User: What surface does this antibody Fv cover on its target, the histone-like protein H-NS C-terminal domain-containing protein from Acidithiobacillus?

Target: MSILQELEAAKKAKEAADKRVEELLKQAKEEGLAEIRRIVEDLGLTAKDLLKLVPSEPQKMHRVRKSPAFWYQHPTDPNLVWKGAGPKPAWFKALSEEAQQACKIAAG

Starting Fv: VH: EVQLQQSGGELAKPGASVKMSCKSSGYGFAKTYFHWAKQAAGAGLEWIGYIYPGNGNAAYNAAFKGKATLAADKSSSTAYMAAAALTSEDSAVYYCARVGGSRIEYWGQGTTLTVSS VL: DVLMTQAPLTLPVSLGDQASISCRSSQAFPNEELLRLLEWYLQKPGQSPALLIYKVSNRGSGVPDRFSGSGSGTDFTLKISRVEAEDLGVYYCFQSMAFPFTFGGGTKLEIK

This is the structural model for those sequences.
């Protein structure tokens, strides 16, 4: 098997692993929300109590559920992140299309 | 603490292929970036490309497209670089490097590739 | 490609001297400090490169304070306030602002 055939096999395995990770993240989120709901009920927390945990005003909370499944992250400075919405940052526009796709990571 | 251990030197014939490894210790292999660079004898550093082991996505300097292929194995915390269709111009020391913080922080010791004529 | 031009190519010094190494880019770096992705590396004889400076002026872990970086736009400088024997080797600048990422040609610091 050539090195290029090994790469193709690795790409297929990566796709399968990515799909499985997506499935597991969805399940973990559902389980986490259920746990949060139990805590809310047990302690009698109100919506006002929960708002103390959420950043105020600057976020448009109504769109949280539509966040892209993937973010983009700079390959030498991981603190440079574009979440796929809004204007493309200068650091992202400076990358080739191939590099832009290669810096895609799971949101999270 | 992160350390990068690269595979031993390679002697290859023209036209052959080689695959070299870069084993990373410490946490976070799948959540960080690995870069590769070439340094021919008496020459400076030339950037080859990077890979994100978490999903296997890689990007390459155009000068190395078709020559170099990057891969990663999360289970062994090892990054790989393969080079195909070798010529004497591929003789060099090849380095892997790993991002820490906001910069390329950690470097392997290098793998020497010698392509005979 | 962004070309990183270093000067001088060879810098002979006496121990204890101040040394200054220039790196100039063919394209201007952004004014935003967080986007100035310029690093300096030292490769000592027989060794791998090691990080000295990142984002123009920040010293890497364990790097002595005799090393300092500065610059903006297209012009960047690495200074060594008092050269020690362990500082000898080849210095490279590196940009990761634009693809492909590129190294400078290197500056060899050596004893007169």
């Amino acid at each position: 098997m050539s090195i290029l055939q090994e790469l193709e096999a690795a790409k297929k395995a990566k796709e399968a692993a990515d799909k499985r990770v997506e499935e597991l993240l969805k399940q973990a989120k559902e389980e986490g929300l259920a746990e949060i709901r139990r805590i809310v009920e047990d302690l009698g927390l109100t919506a006002k109590d929960l708002l103390k945990l959420v950043p105020s005003e600057p976020q448009k909370m109504h769109r949280v559920r539509k966040s892209p499944a993937f973010w983009y992250q700079h390959p030498t400075d991981p603190n440079l992140v574009w979440k796929g919405a809004g204007p493309k940052p200068a650091w992202f526009k400076a990358l080739s299309e191939e590099a832009q796709q290669a810096c895609k990571i799971a949101a999270g | 603490e992160v350390q990068l251990q690269q595979s031993g030197g390679e002697l290859a014939k023209p036209g052959a292929s080689v695959k070299m490894s870069c084993k990373s210790s410490g946490y976070g292999f799948a959540k960080t970036y690995f870069h590769w660079a070439k340094q021919a004898a008496g020459a400076g550093l030339e950037w080859i490309g990077y890979i994100y082991p978490g999903n296997g996505n890689a990007a390459y300097n155009a000068a190395f497209k078709g020559k170099a292929t990057l891969a990663a194995d999360k289970s062994s915390s090892t990054a790989y670089m393969a080079a195909a269709a070798l010529t004497s111009e591929d003789s060099a020391v090849y380095y892997c490097a790993r991002v820490g913080g906001s910069r390329i922080e950690y470097w392997g010791q290098g793998t020497t590739l010698t392509v005979s004529s | 490609d962004v070309l990183m031009t270093q000067a001088p190519l060879t810098l002979p010094v006496s121990l204890g001297d101040q040394a200054s190494i220039s790196c100039r880019s063919s394209q201007a770096f952004p004014n935003e400090e967080l986007l100035r992705l310029l690093e300096w590396y030292l490769q000592k004889p027989g060794q791998s490169p090691a990080l000295l400076i990142y984002k123009v002026s920040n010293r890497g872990s364990g790097v002595p304070d005799r090393f300092s970086g500065s610059g903006s736009g297209t012009d960047f400088t690495l200074k060594i306030s008092r050269v020690e024997a362990e500082d000898l080797g080849v210095y490279y600048c590196f940009q990761s602002m634009a693809f492909p990422f590129t190294f400078g040609g290197g500056t060899k610091l050596e004893i007169k």

Expert: It covers the loop from Q73 to L80 and a largely helical stretch from W91 to I105. Numbering is sequential along each chain; H: and L: mark heavy and light chain residues, and target residues have no prefix. All structures and binding changes here are computed predictions, not measurements. Each candidate is compared with the parent, the best design so far.

User: What happens with N to I at position H:55 and V to D at H:99? The asparagine hydrogen-bonds to the K104 backbone, and the valine contacts T76 and P78.

Expert: The modelled interface deteriorates, so the parent stays. H:I55 trades the hydrogen bond for contacts with F70 and I105, while H:D99 keeps only P78. The lost bond or a charge beside proline could be responsible.

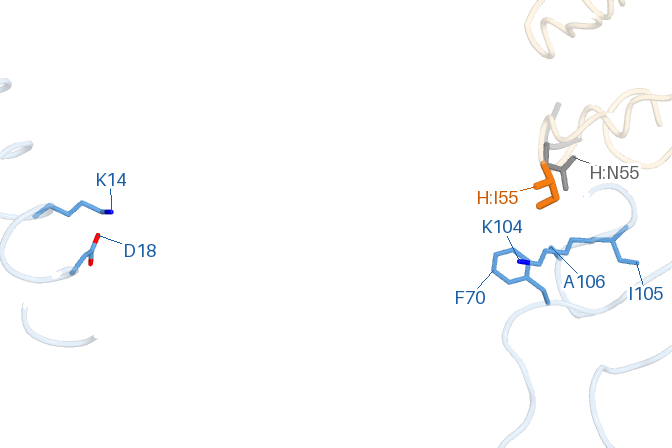
N to I at H:55 near K104 and I105, with the old side chain gray, the new one orange and target residues blue. Throughout, dashed lines are the polar contacts of just the one model drawn; the text goes by what most predictions agree on, which may be fewer bonds.

User: And G to N at H:100 with F to Y at L:101? The glycine has no steady contact; the phenylalanine touches P75, T76 and L95.

Expert: This candidate is predicted to bind better and becomes the parent. H:N100 makes no steady contact either, and L:Y101 keeps only P75. The pose shifts, moving backbone hydrogen bonds from A99 and K104 to A102 and A106. The mutated residues' own contacts don't explain the gain.

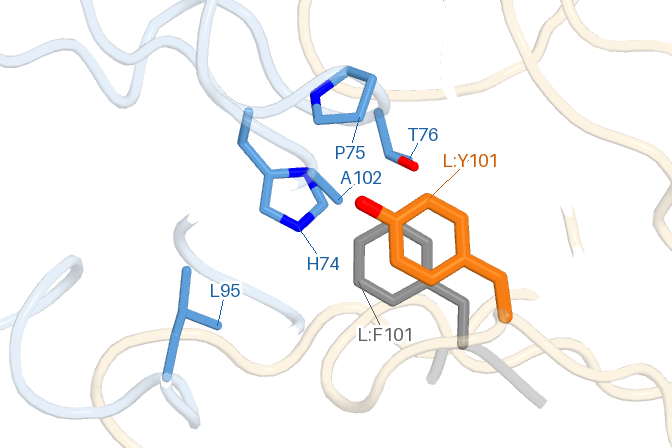
F to Y at L:101, with P75, T76 and L95.

User: Next is E to P at L:39, which grazes T76, with Y to R at L:101, which rests against P75.

Expert: It is a much poorer predicted binder and is dropped. No reliable pose emerges. Proline may distort the light chain, or arginine may suit P75 less than a ring does.

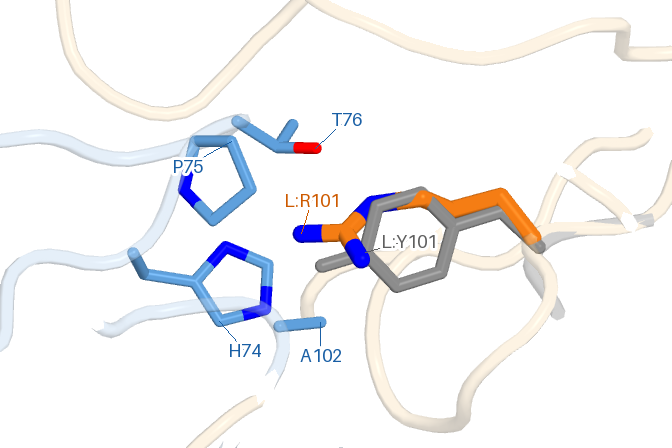
Y to R at L:101, overlaid on the parent's pose near P75 and T76.

User: What about S to D at H:102, which touches D77, and A to S at L:98, which has no steady contact?

Expert: The pair is predicted to destabilize the complex and is discarded. H:D102 puts a negative charge beside D77, L:S98 finds no partner, and L:L35 loses A94 and L95. Charge repulsion may contribute.

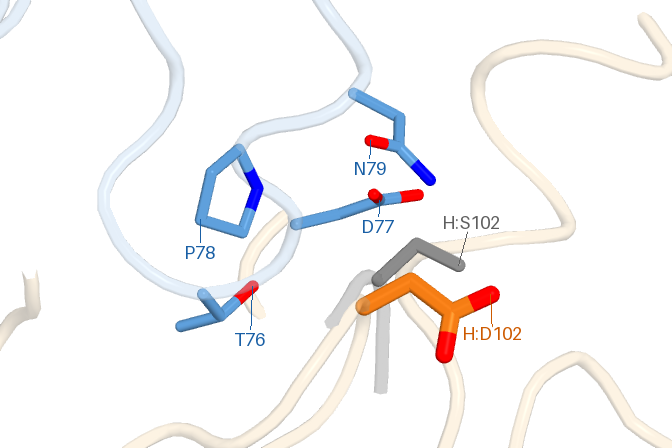
S to D at H:102, beside D77 and P78.

User: Suppose S to D at H:102 comes instead with A to S at H:30, another residue without steady contact?

Expert: Predicted binding is about unchanged, and the parent stays. H:S30 gains nothing, and H:D102 again sits by D77, so repulsion alone seems insufficient to explain the previous loss.

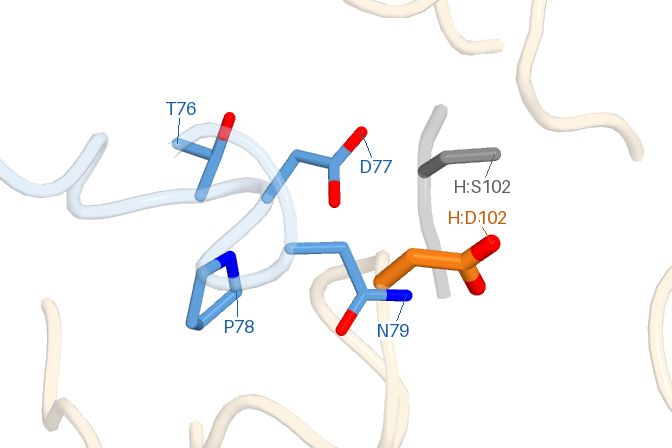
S to D at H:102, with T76, D77 and N79.

User: How about K to R at L:55 and F to T at L:99? The lysine forms a salt bridge with D77; the phenylalanine lies against E98, A99 and A102.

Expert: The modelled interface deteriorates sharply, so neither is kept. In a shifted pose, L:R55 only brushes D77, and L:T99 hydrogen-bonds to the A94 and S96 backbones. Those bonds probably cannot replace both a salt bridge and aromatic packing.

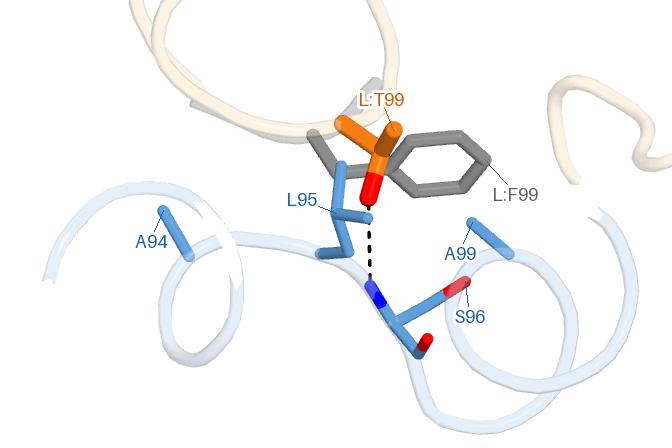
F to T at L:99 near A94, S96 and A99, with the parent overlaid on the new pose.

User: And S to K at H:102, next to D77, with L to W at L:34, which contacts A90?

Expert: This one is predicted to bind far worse and is set aside. Lysine might seem to complement D77, but there is no trustworthy pose to inspect. Either larger side chain could crowd the interface.

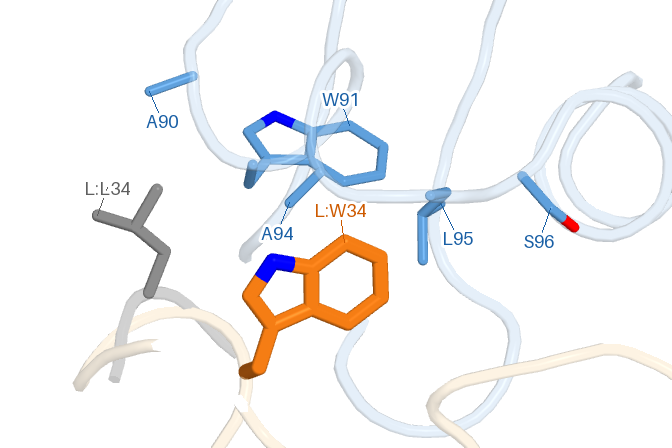
L to W at L:34, overlaid on the parent's pose near A90 and W91.

User: What of Y to F at H:33 and V to Y at H:99? The tyrosine hydrogen-bonds to Q73 and touches Q73, P75 and P78; the valine meets T76 and P78.

Expert: They are predicted to destabilize the complex greatly, and the parent stands. The pose moves. H:F33 loses the hydrogen bond and P78 but reaches C103 and I105, while H:Y99 exchanges T76 for P75. Both replacements at H:99 lose T76, hinting that valine fits better.

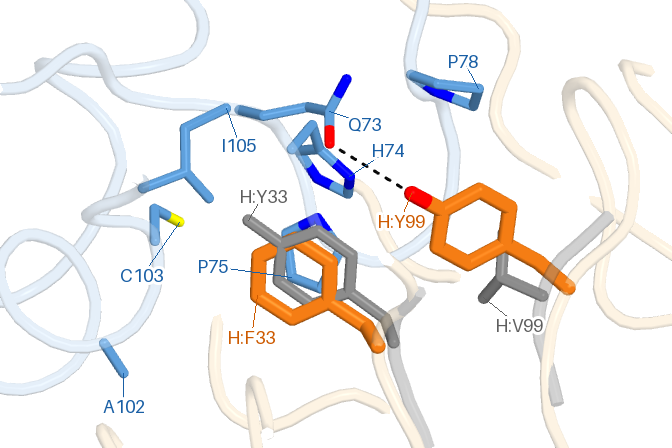
Y to F at H:33 and V to Y at H:99 near Q73, P75 and P78, with the parent overlaid on the new pose.

User: Then Y to H at H:52, which contacts I105, and L to M at L:37, which contacts H74?

Expert: The result is a far poorer predicted binder, also discarded. H:H52 retains I105, and L:M37 adds D77 and L80 as the pose shifts. The contacts don't account for so large a loss, though histidine offers I105 less nonpolar surface.

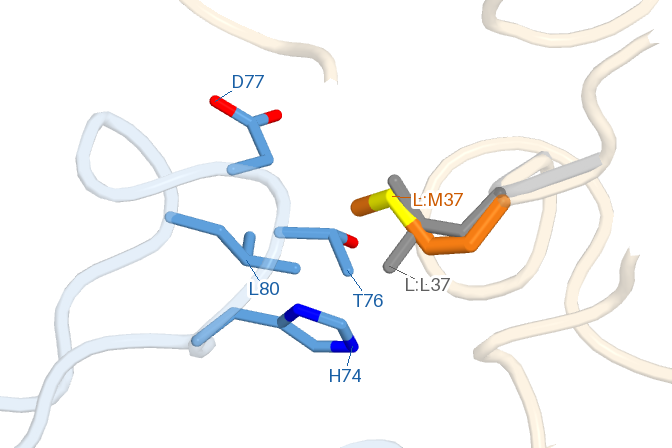
L to M at L:37 near H74, D77 and L80, with the parent overlaid on the new pose.

User: What follows from N to L at L:31, which skims A94, and L to Y at L:34, which meets A90?

Expert: The modelled interface deteriorates, and the parent is retained. L:L31 has no steady contact, and L:Y34 moves to L80. H:N55 and H:N57 lose their hydrogen bonds to A106, which may outweigh the bond gained to K104.

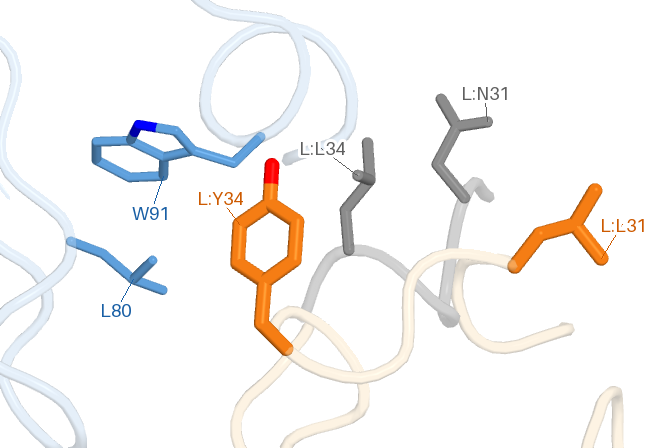
L to Y at L:34 and N to L at L:31, with L80 and W91 and the parent overlaid on the new pose.

User: And P to E at L:30, lightly touching A94, with L to V at L:37, against H74?

Expert: This candidate is predicted to bind worse and is dropped. L:E30 finds no partner, while L:V37 touches H74, T76 and D77 in a shifted pose. Removing proline may loosen the loop, but the cause is unclear.

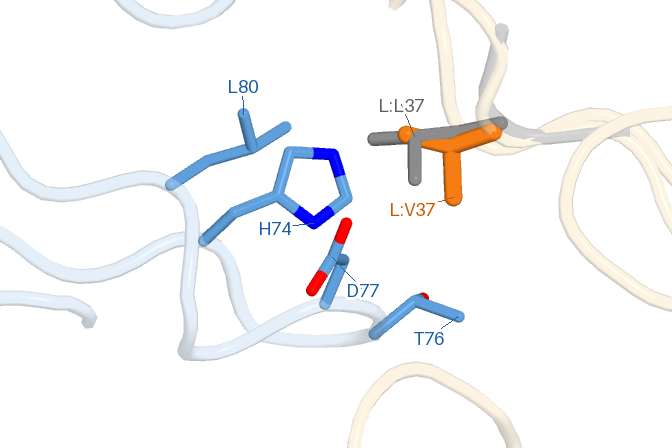
L to V at L:37 near H74, T76 and D77, with the parent overlaid on the new pose.

User: What about Y to F at both H:33 and H:50? Their hydrogen bonds go to Q73 and the A102 backbone respectively, and both rings touch P75.

Expert: The modelled interface improves, making this the parent. The pose shifts, with H:F33 against Q73, P75 and C103, and H:F50 against P75, A99 and A102. This largely nonpolar patch seems to suit rings without hydroxyls. Since H:F33 appears here too, the earlier large loss more likely involves H:Y99.

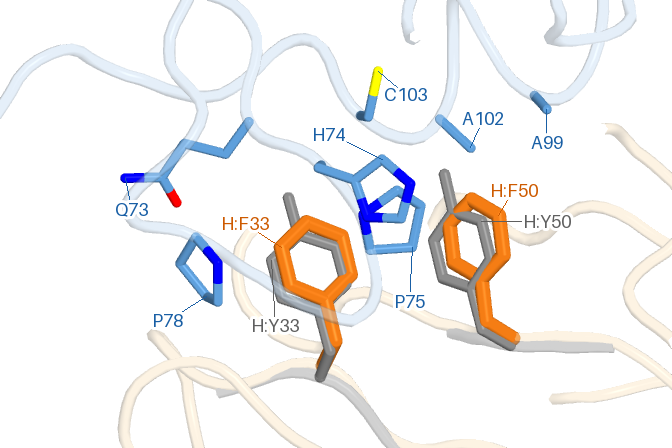
Y to F at H:33 and H:50 near P75, A102 and C103, with the parent overlaid on the new pose.

User: Now R to T at H:103 and Y to F at L:101? The arginine shares a backbone hydrogen bond with T76. In this parent, the tyrosine hydrogen-bonds to H74 and touches H74, P75 and T76.

Expert: Together they are predicted to stabilize the complex, and both carry forward. H:T103 only grazes T76, but H:G101 gains a backbone hydrogen bond to N79. The restored L:F101 contacts P75, T76 and L95. A resettled heavy chain loop or better nonpolar packing could explain the gain.

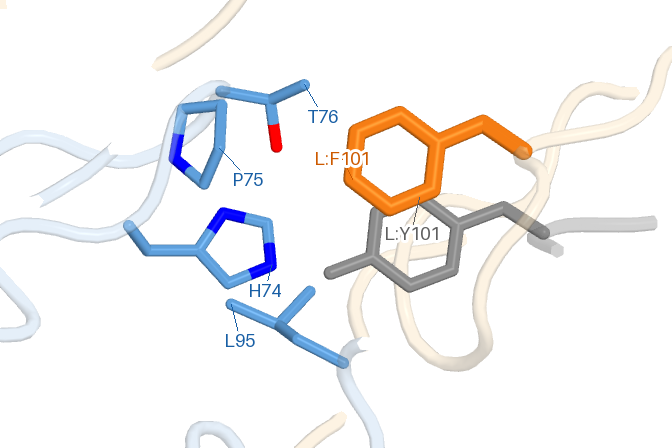
Y to F at L:101, with H74, P75, T76 and L95.

User: And L to Q at L:34, now without steady contact, plus A to S at L:98, which brushes A94?

Expert: The modelled interface holds about level, so the parent stays. L:Q34 skims D77 and L80, and L:S98 still brushes A94. Such marginal contacts probably add little.

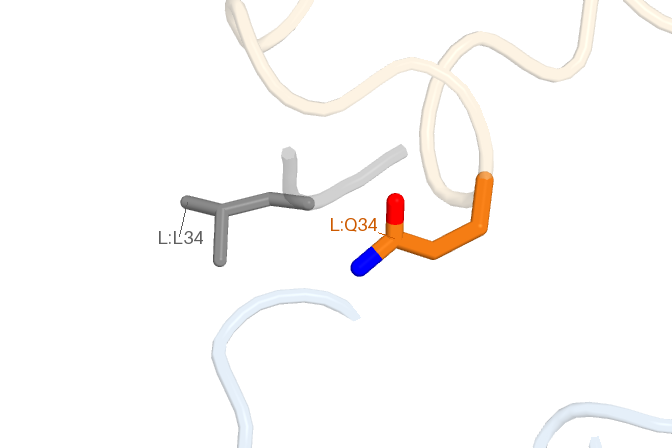
L to Q at L:34, with the parent overlaid on the new pose.

User: What if L to Q at L:34 accompanies S to G at L:96? That serine hydrogen-bonds to T76 and, through its backbone, to H74.

Expert: It is a comparable predicted binder and is not adopted. L:G96 loses T76 but keeps the H74 bond, while L:Q34 grazes A90, W91 and A94. The serine hydroxyl appears dispensable here.

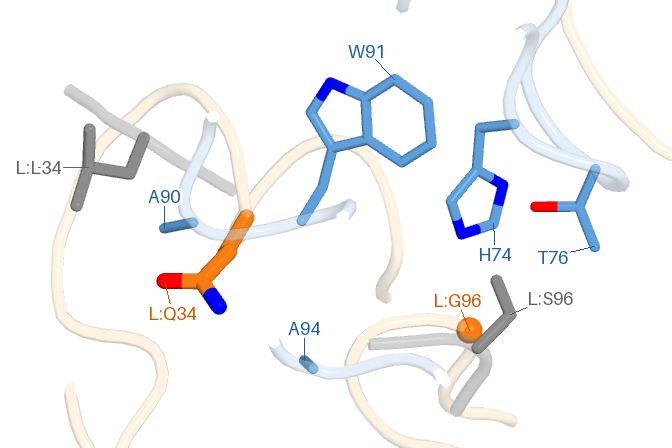
S to G at L:96 and L to Q at L:34, with H74, T76 and W91.

User: How about L to N at L:34 and S to R at L:61, neither in steady contact?

Expert: Predicted binding hardly changes, and the parent remains. L:N34 lightly touches D77 and L80, and L:R61 makes no steady contact, consistent with both being peripheral.

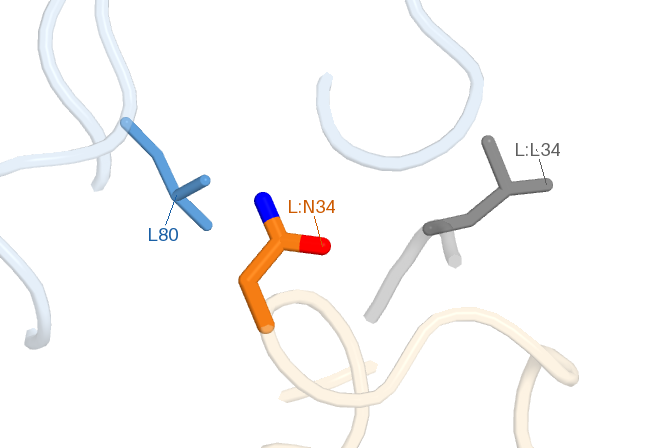
L to N at L:34 near L80, with the parent overlaid on the new pose.

User: Which design is best overall?

Expert: The one carrying H:F33, H:F50, H:N100 and H:T103, with L:101 back to phenylalanine. It is predicted to bind far better than the start, with a confidently modelled interface.

Final Fv: VH: EVQLQQSGGELAKPGASVKMSCKSSGYGFAKTFFHWAKQAAGAGLEWIGFIYPGNGNAAYNAAFKGKATLAADKSSSTAYMAAAALTSEDSAVYYCARVNGSTIEYWGQGTTLTVSS VL: DVLMTQAPLTLPVSLGDQASISCRSSQAFPNEELLRLLEWYLQKPGQSPALLIYKVSNRGSGVPDRFSGSGSGTDFTLKISRVEAEDLGVYYCFQSMAFPFTFGGGTKLEIK

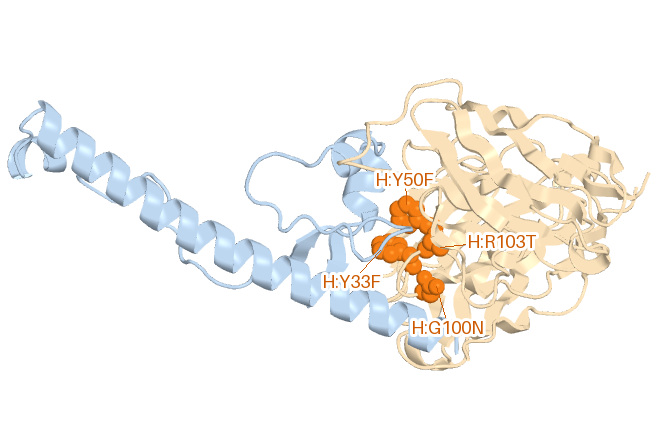
The final complex, with the target pale blue, the binder pale orange and side chains differing from the start as orange spheres.

User: So what does this target want from a binder?

Expert: The predictions favor phenylalanines around P75, at H:33, H:50 and L:101, with L:F99 covering L95 and A99 and H:Y52 against I105. Aliphatic H:V99 and L:L37 fit along the target loop. Polar anchors complete the interface: H:H35 and H:N55 bond to the P75 and K104 backbones, the L:96 backbone bonds to H74, and lysines at L:55 and H:65 pair with D77 and E98.

They disfavor charge at H:99 or L:101, large aromatics at H:99 or L:34, and giving up the L:99 ring together with the D77 salt bridge. Because all mutations come in pairs, these preferences remain inferences.